# Reading a minibinder's interface with a YwqK antitoxin

The target is a YwqK family antitoxin from Pseudomonadota, possibly one domain of it.

Target sequence: METRVIEEFYSNKQIKQRSHMKGSKLDGICEFYDMDGNLEQRVNFKEGNLDGFLETYIKGELSSKRSFKEGYLDGPTELFDETGTLSATINFERDLRHGVSRFWNKGQCVREANYKDGLLEGLTEDFTADGILIQRATYLRGQLDGVIFRFWLNGNVMEETDYSKGEIVGESRLYDERGKRISDKKEKNMVGTLTKVFRGE

Starting binder: MAEFERAMDLIRFLLKVLDFITERQEIFPPRVQAKFIEKLNKFLRGMSENTRKGFKKEREKIREFFEEFGEEWEEYEER

Modelled complex:
């Protein structure tokens, strides 16, 4: 079967799209442009299926690059911020998030999460813009399940909370900045009251 | 041909919707994302087979999408 290139133009004569076909099926690169001649999307087809990369551009800069295999979202997806810096890597298997996903803000990792079959599964860790771990959560099939840790900026544990099937189990365990368990009933009550006031509870 | 040009316009749009949906798992649960991709693939295969029902069905799903998520989409488009 012969390969055909089909081009379409805006009324201002700028190219709008260029595609490749074999017979009645998209096969090869397909490119979409804005009215100013800037590439907006480049996508790969094989025998009418998404296969290869889907690249999306915003104002001439790569914004996302997604991997497809036989029509499925499969492999890494990379997202980029407006300065062209990587802001996320998200792994997919057959249309569902699976494996590690990482998120950055201005070059600093702010979240690492684990997925299985589209759902959070295992550890999710959050960091400050300075790279300091502030939260570690455990998920099972998309729900909090296990111990949630919150940390002081010095790295010491501030709070431990047990979850099961998305629900809190028992009371949180609180620690001061030096790592000492807060067991004084008056101090626990005062902290709990202040927390509720600040959160509007 | 006019039919092909309309199909390519729809593909261009559906790929933008794909980006929008897959970036917002807090709004679009995994089941919804996978279902959209399944529908997109059916449209692409239907276009290859030149079926009218596939194209019409996908336009209807896009209309329903905008009725439900129009505000989030407008914010995304401003990027």

This 79-residue minibinder lays its first helix across the target's strands. Binder Phe4, Met8, Leu15 and Leu18 supply nonpolar packing, while Arg12 and Lys16 pair with target Glu40, and Asp19 and Glu23 with target Arg66. The second helix runs along the target's loops. Nothing here has been tested at the bench: all structures and binding effects are computed.

Mutations are always in the binder, and each design is built on, and compared with, the best design so far.

## The second helix and the target's loops

Problem: Does p.Met8Ala/p.Ile37Arg/p.Ser48Leu make this a weaker binder?

Solution: No, predicted binding is about unchanged. Arg37 gains a salt bridge to target Asp95, and Leu48 rests on target Ser24. However, Ala8 no longer reaches target Phe32, and binder Thr22 loses its hydrogen bonds. Gains and losses may cancel, and the starting design stays.

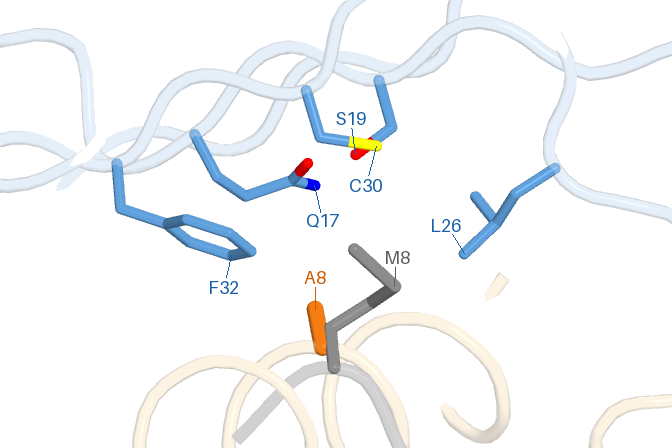
The p.Met8Ala site near target Gln17 and Phe32, with the old side chain gray, the new one orange and target residues blue. In every panel, a dashed line is a polar contact in that particular model; only those that persist from model to model count as bonds in the text.

Problem: Would p.Glu26Asp/p.Glu38Arg help or hurt the interaction?

Solution: Help, the model predicts, and both are kept. Neither glutamate had a steady target contact, nor does Asp26. Arg38, though, packs on target Tyr72, hydrogen-bonds to it and the Gly71 backbone, and pairs with Asp95. A long, positive side chain suits this aromatic and acidic patch, making Arg38 the likelier contributor, although it is not tested alone.

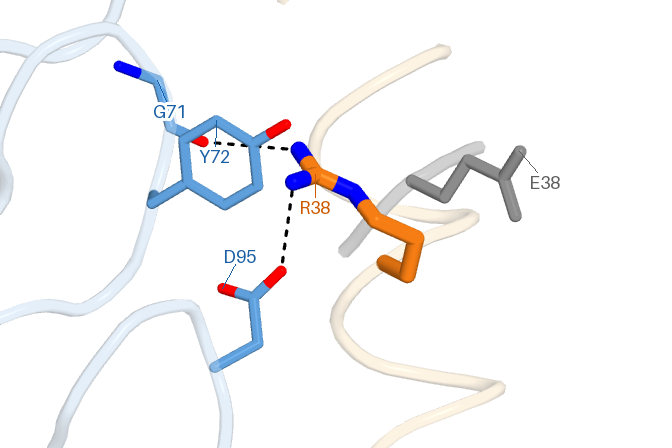
The p.Glu38Arg site with target Gly71, Tyr72 and Asp95.

Problem: Judge the p.Ser48Ala variant: does binding drop?

Solution: No, predicted binding climbs, and Ala48 is carried forward. Like serine, it packs on target Leu26, Phe45 and Gly48 and shares a backbone hydrogen bond with Leu26. The contacts alone do not explain the gain; perhaps a helix-favoring methyl group suits this nonpolar niche better than a hydroxyl.

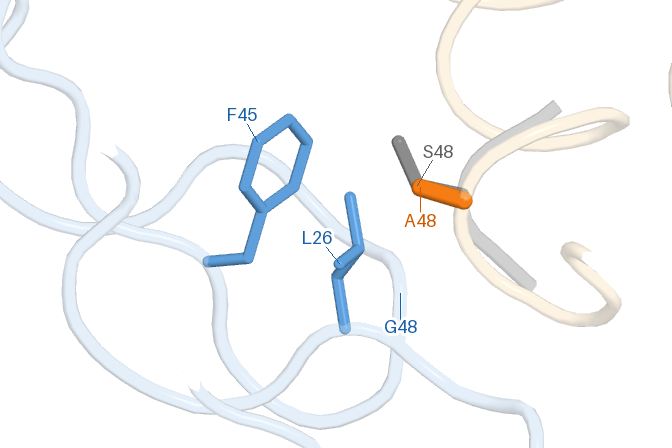
The p.Ser48Ala site with target Leu26, Phe45 and Gly48.

## The first helix and its neighbors

Problem: True or false: p.Glu23Asp would boost affinity.

Solution: False; predicted affinity stays level, so Glu23 remains. The shorter acid retains the salt bridge to target Arg66 and also touches Leu79. Either length apparently delivers the charge.

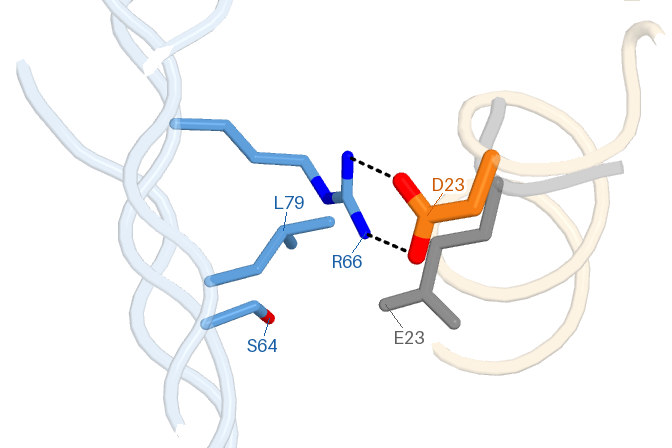
The p.Glu23Asp site with target Arg66 and Leu79.

Problem: Could you tell me whether p.Phe4Ser/p.Ile37Ser/p.Arg52Lys improves affinity?

Solution: No, computed affinity is steady, and the set is left behind. Ser4 gives up packing on target Ile6 and Met21, Ser37 only grazes Asp95, and Lys52 settles against Ser24. Binder Arg38 also loses its salt bridge. These contacts seem dispensable in this combination.

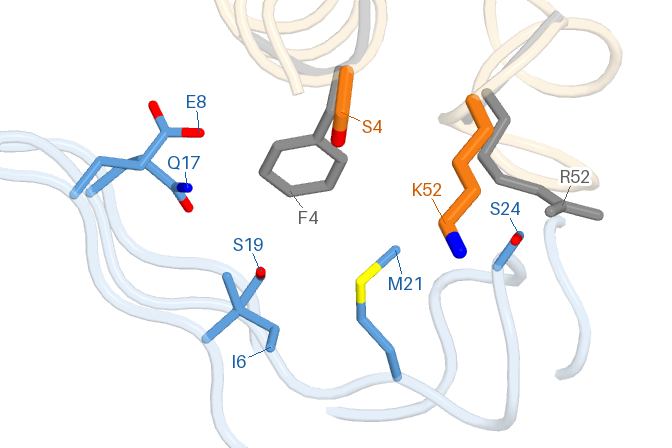
The p.Phe4Ser/p.Arg52Lys sites with target Ile6, Met21 and Ser24.

Problem: Does p.Glu5Asp/p.Leu15Pro/p.Leu18Val/p.Arg38Ala weaken the binder?

Solution: Yes, it is predicted to be far weaker and is discarded. Pro15 loses leucine's packing on target Gln41 and Val43, Val18 falls short of Phe68, and Ala38 gives up Tyr72 and the Asp95 salt bridge. Asp5 still faces a like charge, target Glu8. Proline may also distort the helix, which would fit the salt bridges lost at binder Asp9, Lys16 and Glu23.

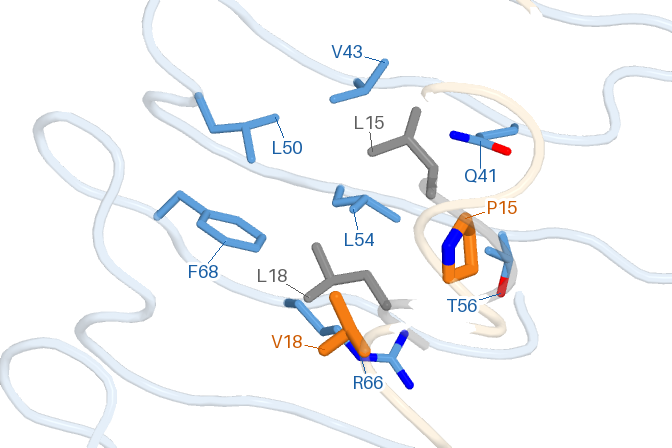
The p.Leu15Pro/p.Leu18Val sites with target Gln41, Val43, Leu54 and Phe68.

Problem: Would p.Leu18Asn/p.Pro30Glu/p.Asn50Asp help or hurt?

Solution: Hurt, by prediction, so none is kept. Polar Asn18 abandons target Phe68. Glu30 trades proline's packing on target Gly118 and Leu119 for Arg97 and a hydrogen bond to Tyr115, while position 50 still just brushes Ser24. The new polar contacts apparently cannot repay the lost packing.

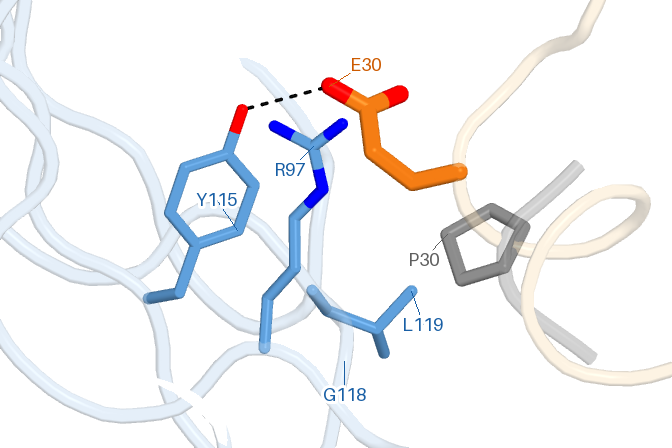
The p.Pro30Glu site with target Arg97, Tyr115, Gly118 and Leu119.

## The target's strands and the flanking loops

Problem: Judge p.Arg12Ile/p.Pro30Ile/p.Ala48Phe: does binding drop?

Solution: Yes, modelled binding drops sharply, and the design is set aside. Arg12 hydrogen-bonded to target Tyr10 and the Tyr33 backbone and paired with Glu40; isoleucine retains only the packing on Phe32. Ile30 finds no steady partner, and Phe48 loses the backbone bond to target Leu26. The binder shifts, perhaps because the ring overfills alanine's niche.

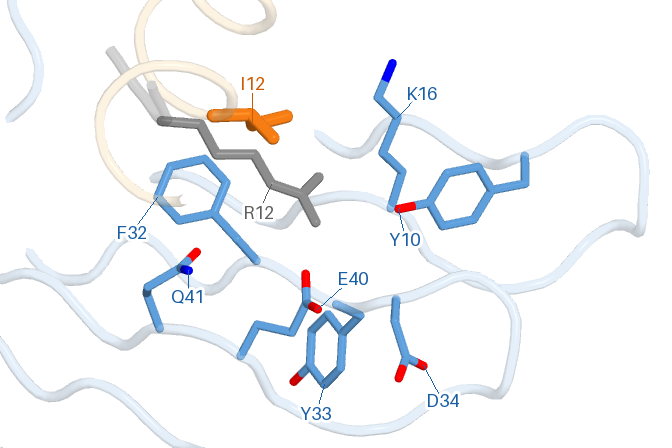
The p.Arg12Ile site with target Tyr10, Phe32, Tyr33 and Glu40.

Problem: True or false: p.Phe4Lys/p.Arg12Met/p.Glu49Lys would boost affinity.

Solution: False; predicted affinity goes down, and the set is dropped. Lys4 replaces nonpolar packing with a positive charge near target Arg4, and Lys49 leans on target Gly48. Met12 covers target Phe32 but cannot reproduce arginine's polar bonds. Both repulsion and lost bonding could contribute.

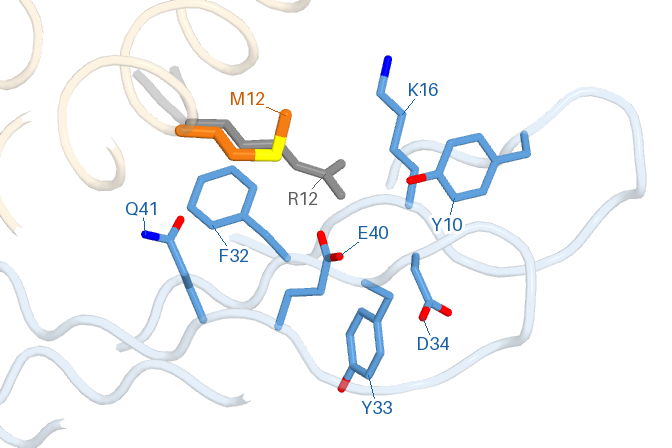
The p.Arg12Met site with target Tyr10, Phe32, Tyr33 and Glu40.

Problem: Could you say whether p.Leu15Tyr/p.Pro30Val/p.Asn41Arg/p.Ala48Ile improves affinity?

Solution: No, predicted affinity falls steeply, so nothing carries over. Tyr15 keeps leucine's partners and Arg41 gains a salt bridge to target Asp95. But Val30 leaves target Gly118 and Leu119, Ile48 loses its seat on Leu26 and Phe45, and binder Leu18 slips off Phe68. Extra bulk at 15 or 48 may disturb the fit.

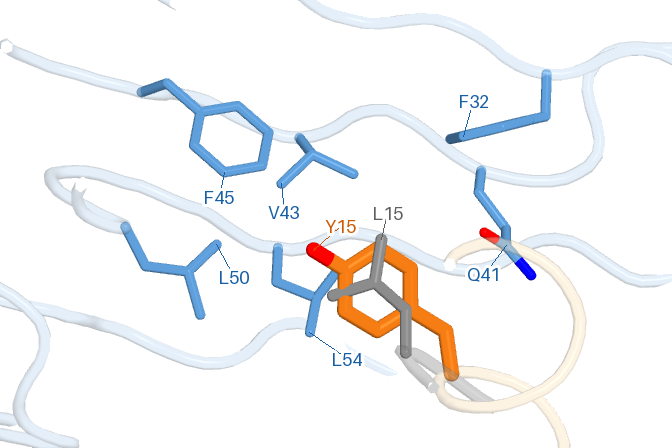
The p.Leu15Tyr site with target Gln41, Val43 and Leu54.

Problem: Does p.Thr22Ile/p.Asn41Val/p.Thr51Pro make this a weaker binder?

Solution: No, a stronger one in the model, and all three are adopted. Ile22 exchanges a hydrogen bond to target Arg66 for packing on Arg66 and Leu73. Val41 likewise swaps its bond to Gly71 for packing on Leu50 and Gly71. Pro51 stays against target Met21 and Leu26, losing threonine's bonds to Ser24, which binder Glu49 and Asn50 now contact. Added nonpolar burial and a stiffer loop are plausible reasons.

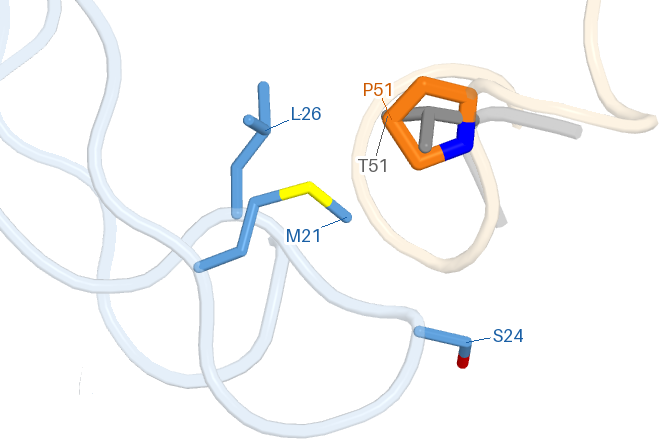
The p.Thr51Pro site with target Met21, Ser24 and Leu26.

Problem: Would p.Glu5His/p.Arg12Met/p.Glu23Tyr/p.Ile37Leu help or hurt?

Solution: Hurt, in the prediction, and it goes no further. The binder sits differently: His5 hydrogen-bonds to target Glu8, Met12 moves to Gln41 and Leu54, Tyr23 reaches Leu79, Ser87 and Phe103, and Leu37 leaves Asp95. Without the salt bridges from positions 12 and 23, the original placement may be harder to hold.

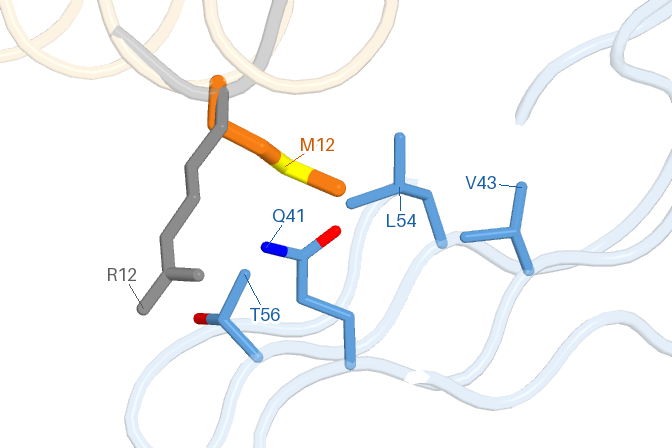
The p.Arg12Met site with target Gln41 and Leu54, the old binder laid onto the new pose.

Problem: Judge p.Glu5Asn/p.Asp19Thr/p.Glu67Lys: does binding drop?

Solution: No, computed binding holds steady, and the best design so far stays. Asn5 removes the like-charge pairing with target Glu8. Thr19 gives up aspartate's bonds to target Ser64 and Arg66 and makes only glancing contacts, while position 67 has no steady partner. The acid at 19 seems replaceable.

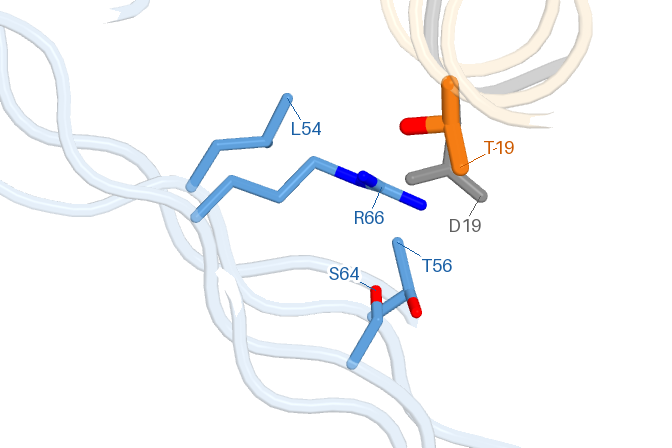
The p.Asp19Thr site with target Leu54, Thr56, Ser64 and Arg66.

## The end of the second helix and nearby sites

Problem: True or false: p.Glu23Asp/p.Arg31Glu/p.Arg45Lys/p.Ala48Gly would boost affinity.

Solution: False; predicted affinity stays level, and none is retained. Asp23 still pairs with target Arg66, Lys45 still packs on Asn49, and position 31 remains out of steady contact. Binder Gly48 loses alanine's packing but preserves the backbone bond to target Leu26, which may be enough.

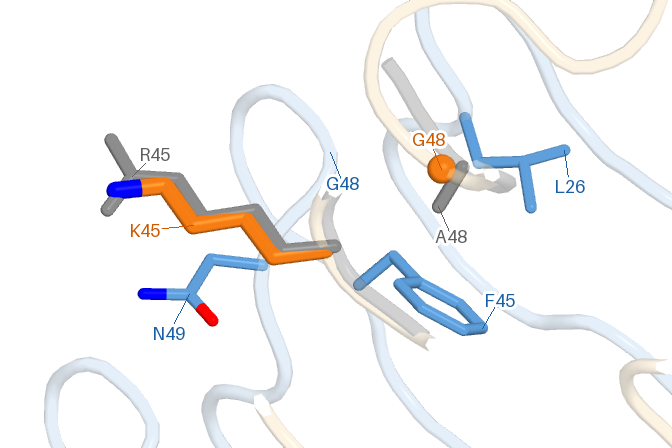
The p.Ala48Gly/p.Arg45Lys sites with target Leu26, Phe45 and Asn49.

Problem: Can you tell me whether p.Ala48Gly/p.Glu49Gln/p.Pro51Val improves affinity?

Solution: No, modelled affinity is steady, so these are not adopted. Glycine again keeps only the backbone bond. Gln49 adds a hydrogen bond to the target's Glu47 backbone, and Val51 covers Met21 and Leu26 as proline did, while bonding to Ser24. This corner seems to accept several solutions.

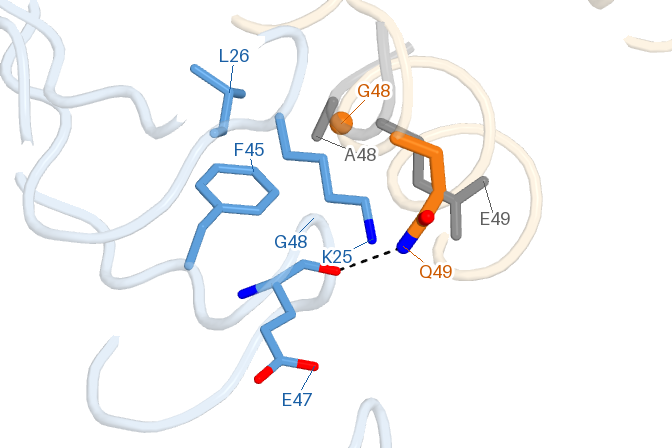
The p.Ala48Gly/p.Glu49Gln sites with target Leu26, Phe45 and Glu47.

## Along the first helix

Problem: Does p.Glu5Phe weaken the binder?

Solution: No, predicted binding is essentially unchanged, and Glu5 stays. Phenylalanine packs on target Glu8 as glutamate did, without the like charge. That repulsion probably costs little.

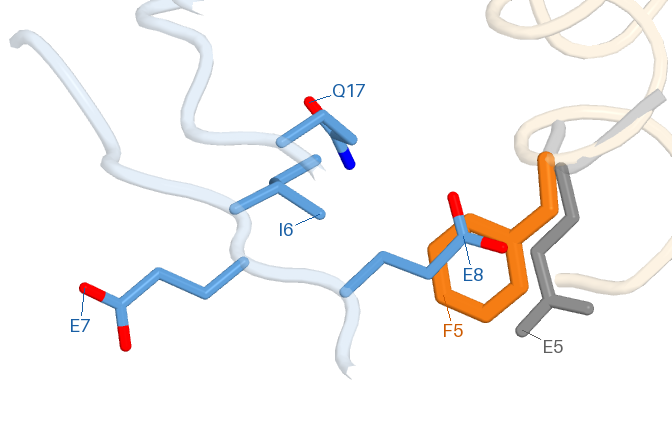
The p.Glu5Phe site with target Ile6, Glu8 and Gln17.

Problem: Would p.Asp19Val/p.Gln33Phe/p.Phe55Thr/p.Glu75Lys help or hurt?

Solution: Help, the model predicts, and all four are kept. Val19 trades polar bonds to target Ser64 and Arg66 for packing on Leu54 and Thr56. Phe33 just grazes target Asp95 and Leu96, and positions 55 and 75 have no steady contact. Binder Gln25 now packs on target Phe92, and Asp26 pairs with Arg97. Valine may extend the nonpolar patch beside Leu15, but its share cannot be separated.

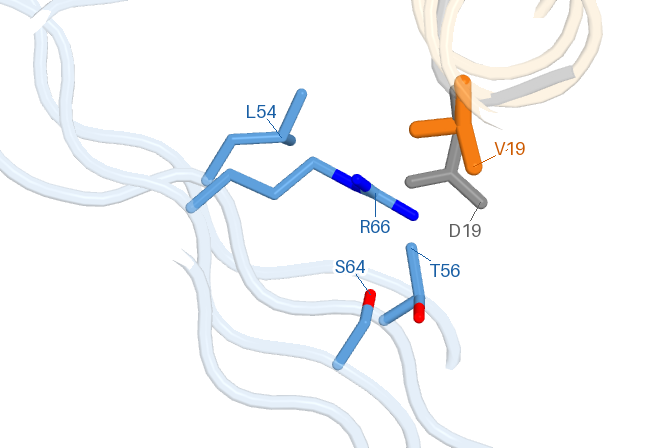
The p.Asp19Val site with target Leu54, Thr56, Ser64 and Arg66.

## The whole interface

This last design is the best overall, with a confidently modelled interface and predicted binding far better than at the start. It carries p.Asp19Val/p.Thr22Ile/p.Glu26Asp/p.Gln33Phe/p.Glu38Arg/p.Asn41Val/p.Ser48Ala/p.Thr51Pro/p.Phe55Thr/p.Glu75Lys.

Final binder: MAEFERAMDLIRFLLKVLVFIIERQDIFPPRVFAKFIRKLVKFLRGMAENPRKGTKKEREKIREFFEEFGEEWEKYEER

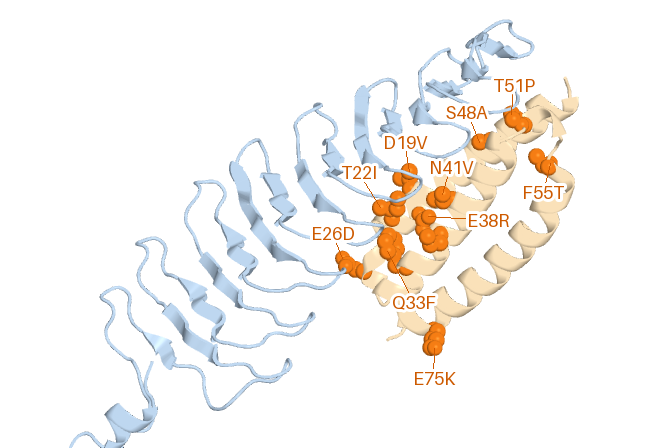
The final complex, target pale blue and binder pale orange, with side chains that differ from the start as orange spheres.

The predictions favor a nonpolar stripe of binder Leu15, Leu18, Val19 and Ile22 over target Val43, Leu54, Thr56, Phe68 and Leu73. Around it they favor matched charges: Arg12 and Lys16 for target Glu40, an acid at 23 for Arg66, Asp26 for Arg97, and Arg38 for Tyr72 and Asp95. Against the target's loops, they favor compact side chains at Pro30, Val41, Ala48 and Pro51. Positions 5 and 37 appear forgiving.

Most of these preferences are inferred from grouped mutations, and only the gain from Ala48 is isolated. With that caution, the predictions favor avoiding the replacement of Arg12 or Pro30, proline or tyrosine at 15, shorter or polar residues at 18, lysine at 4, and phenylalanine or isoleucine at 48.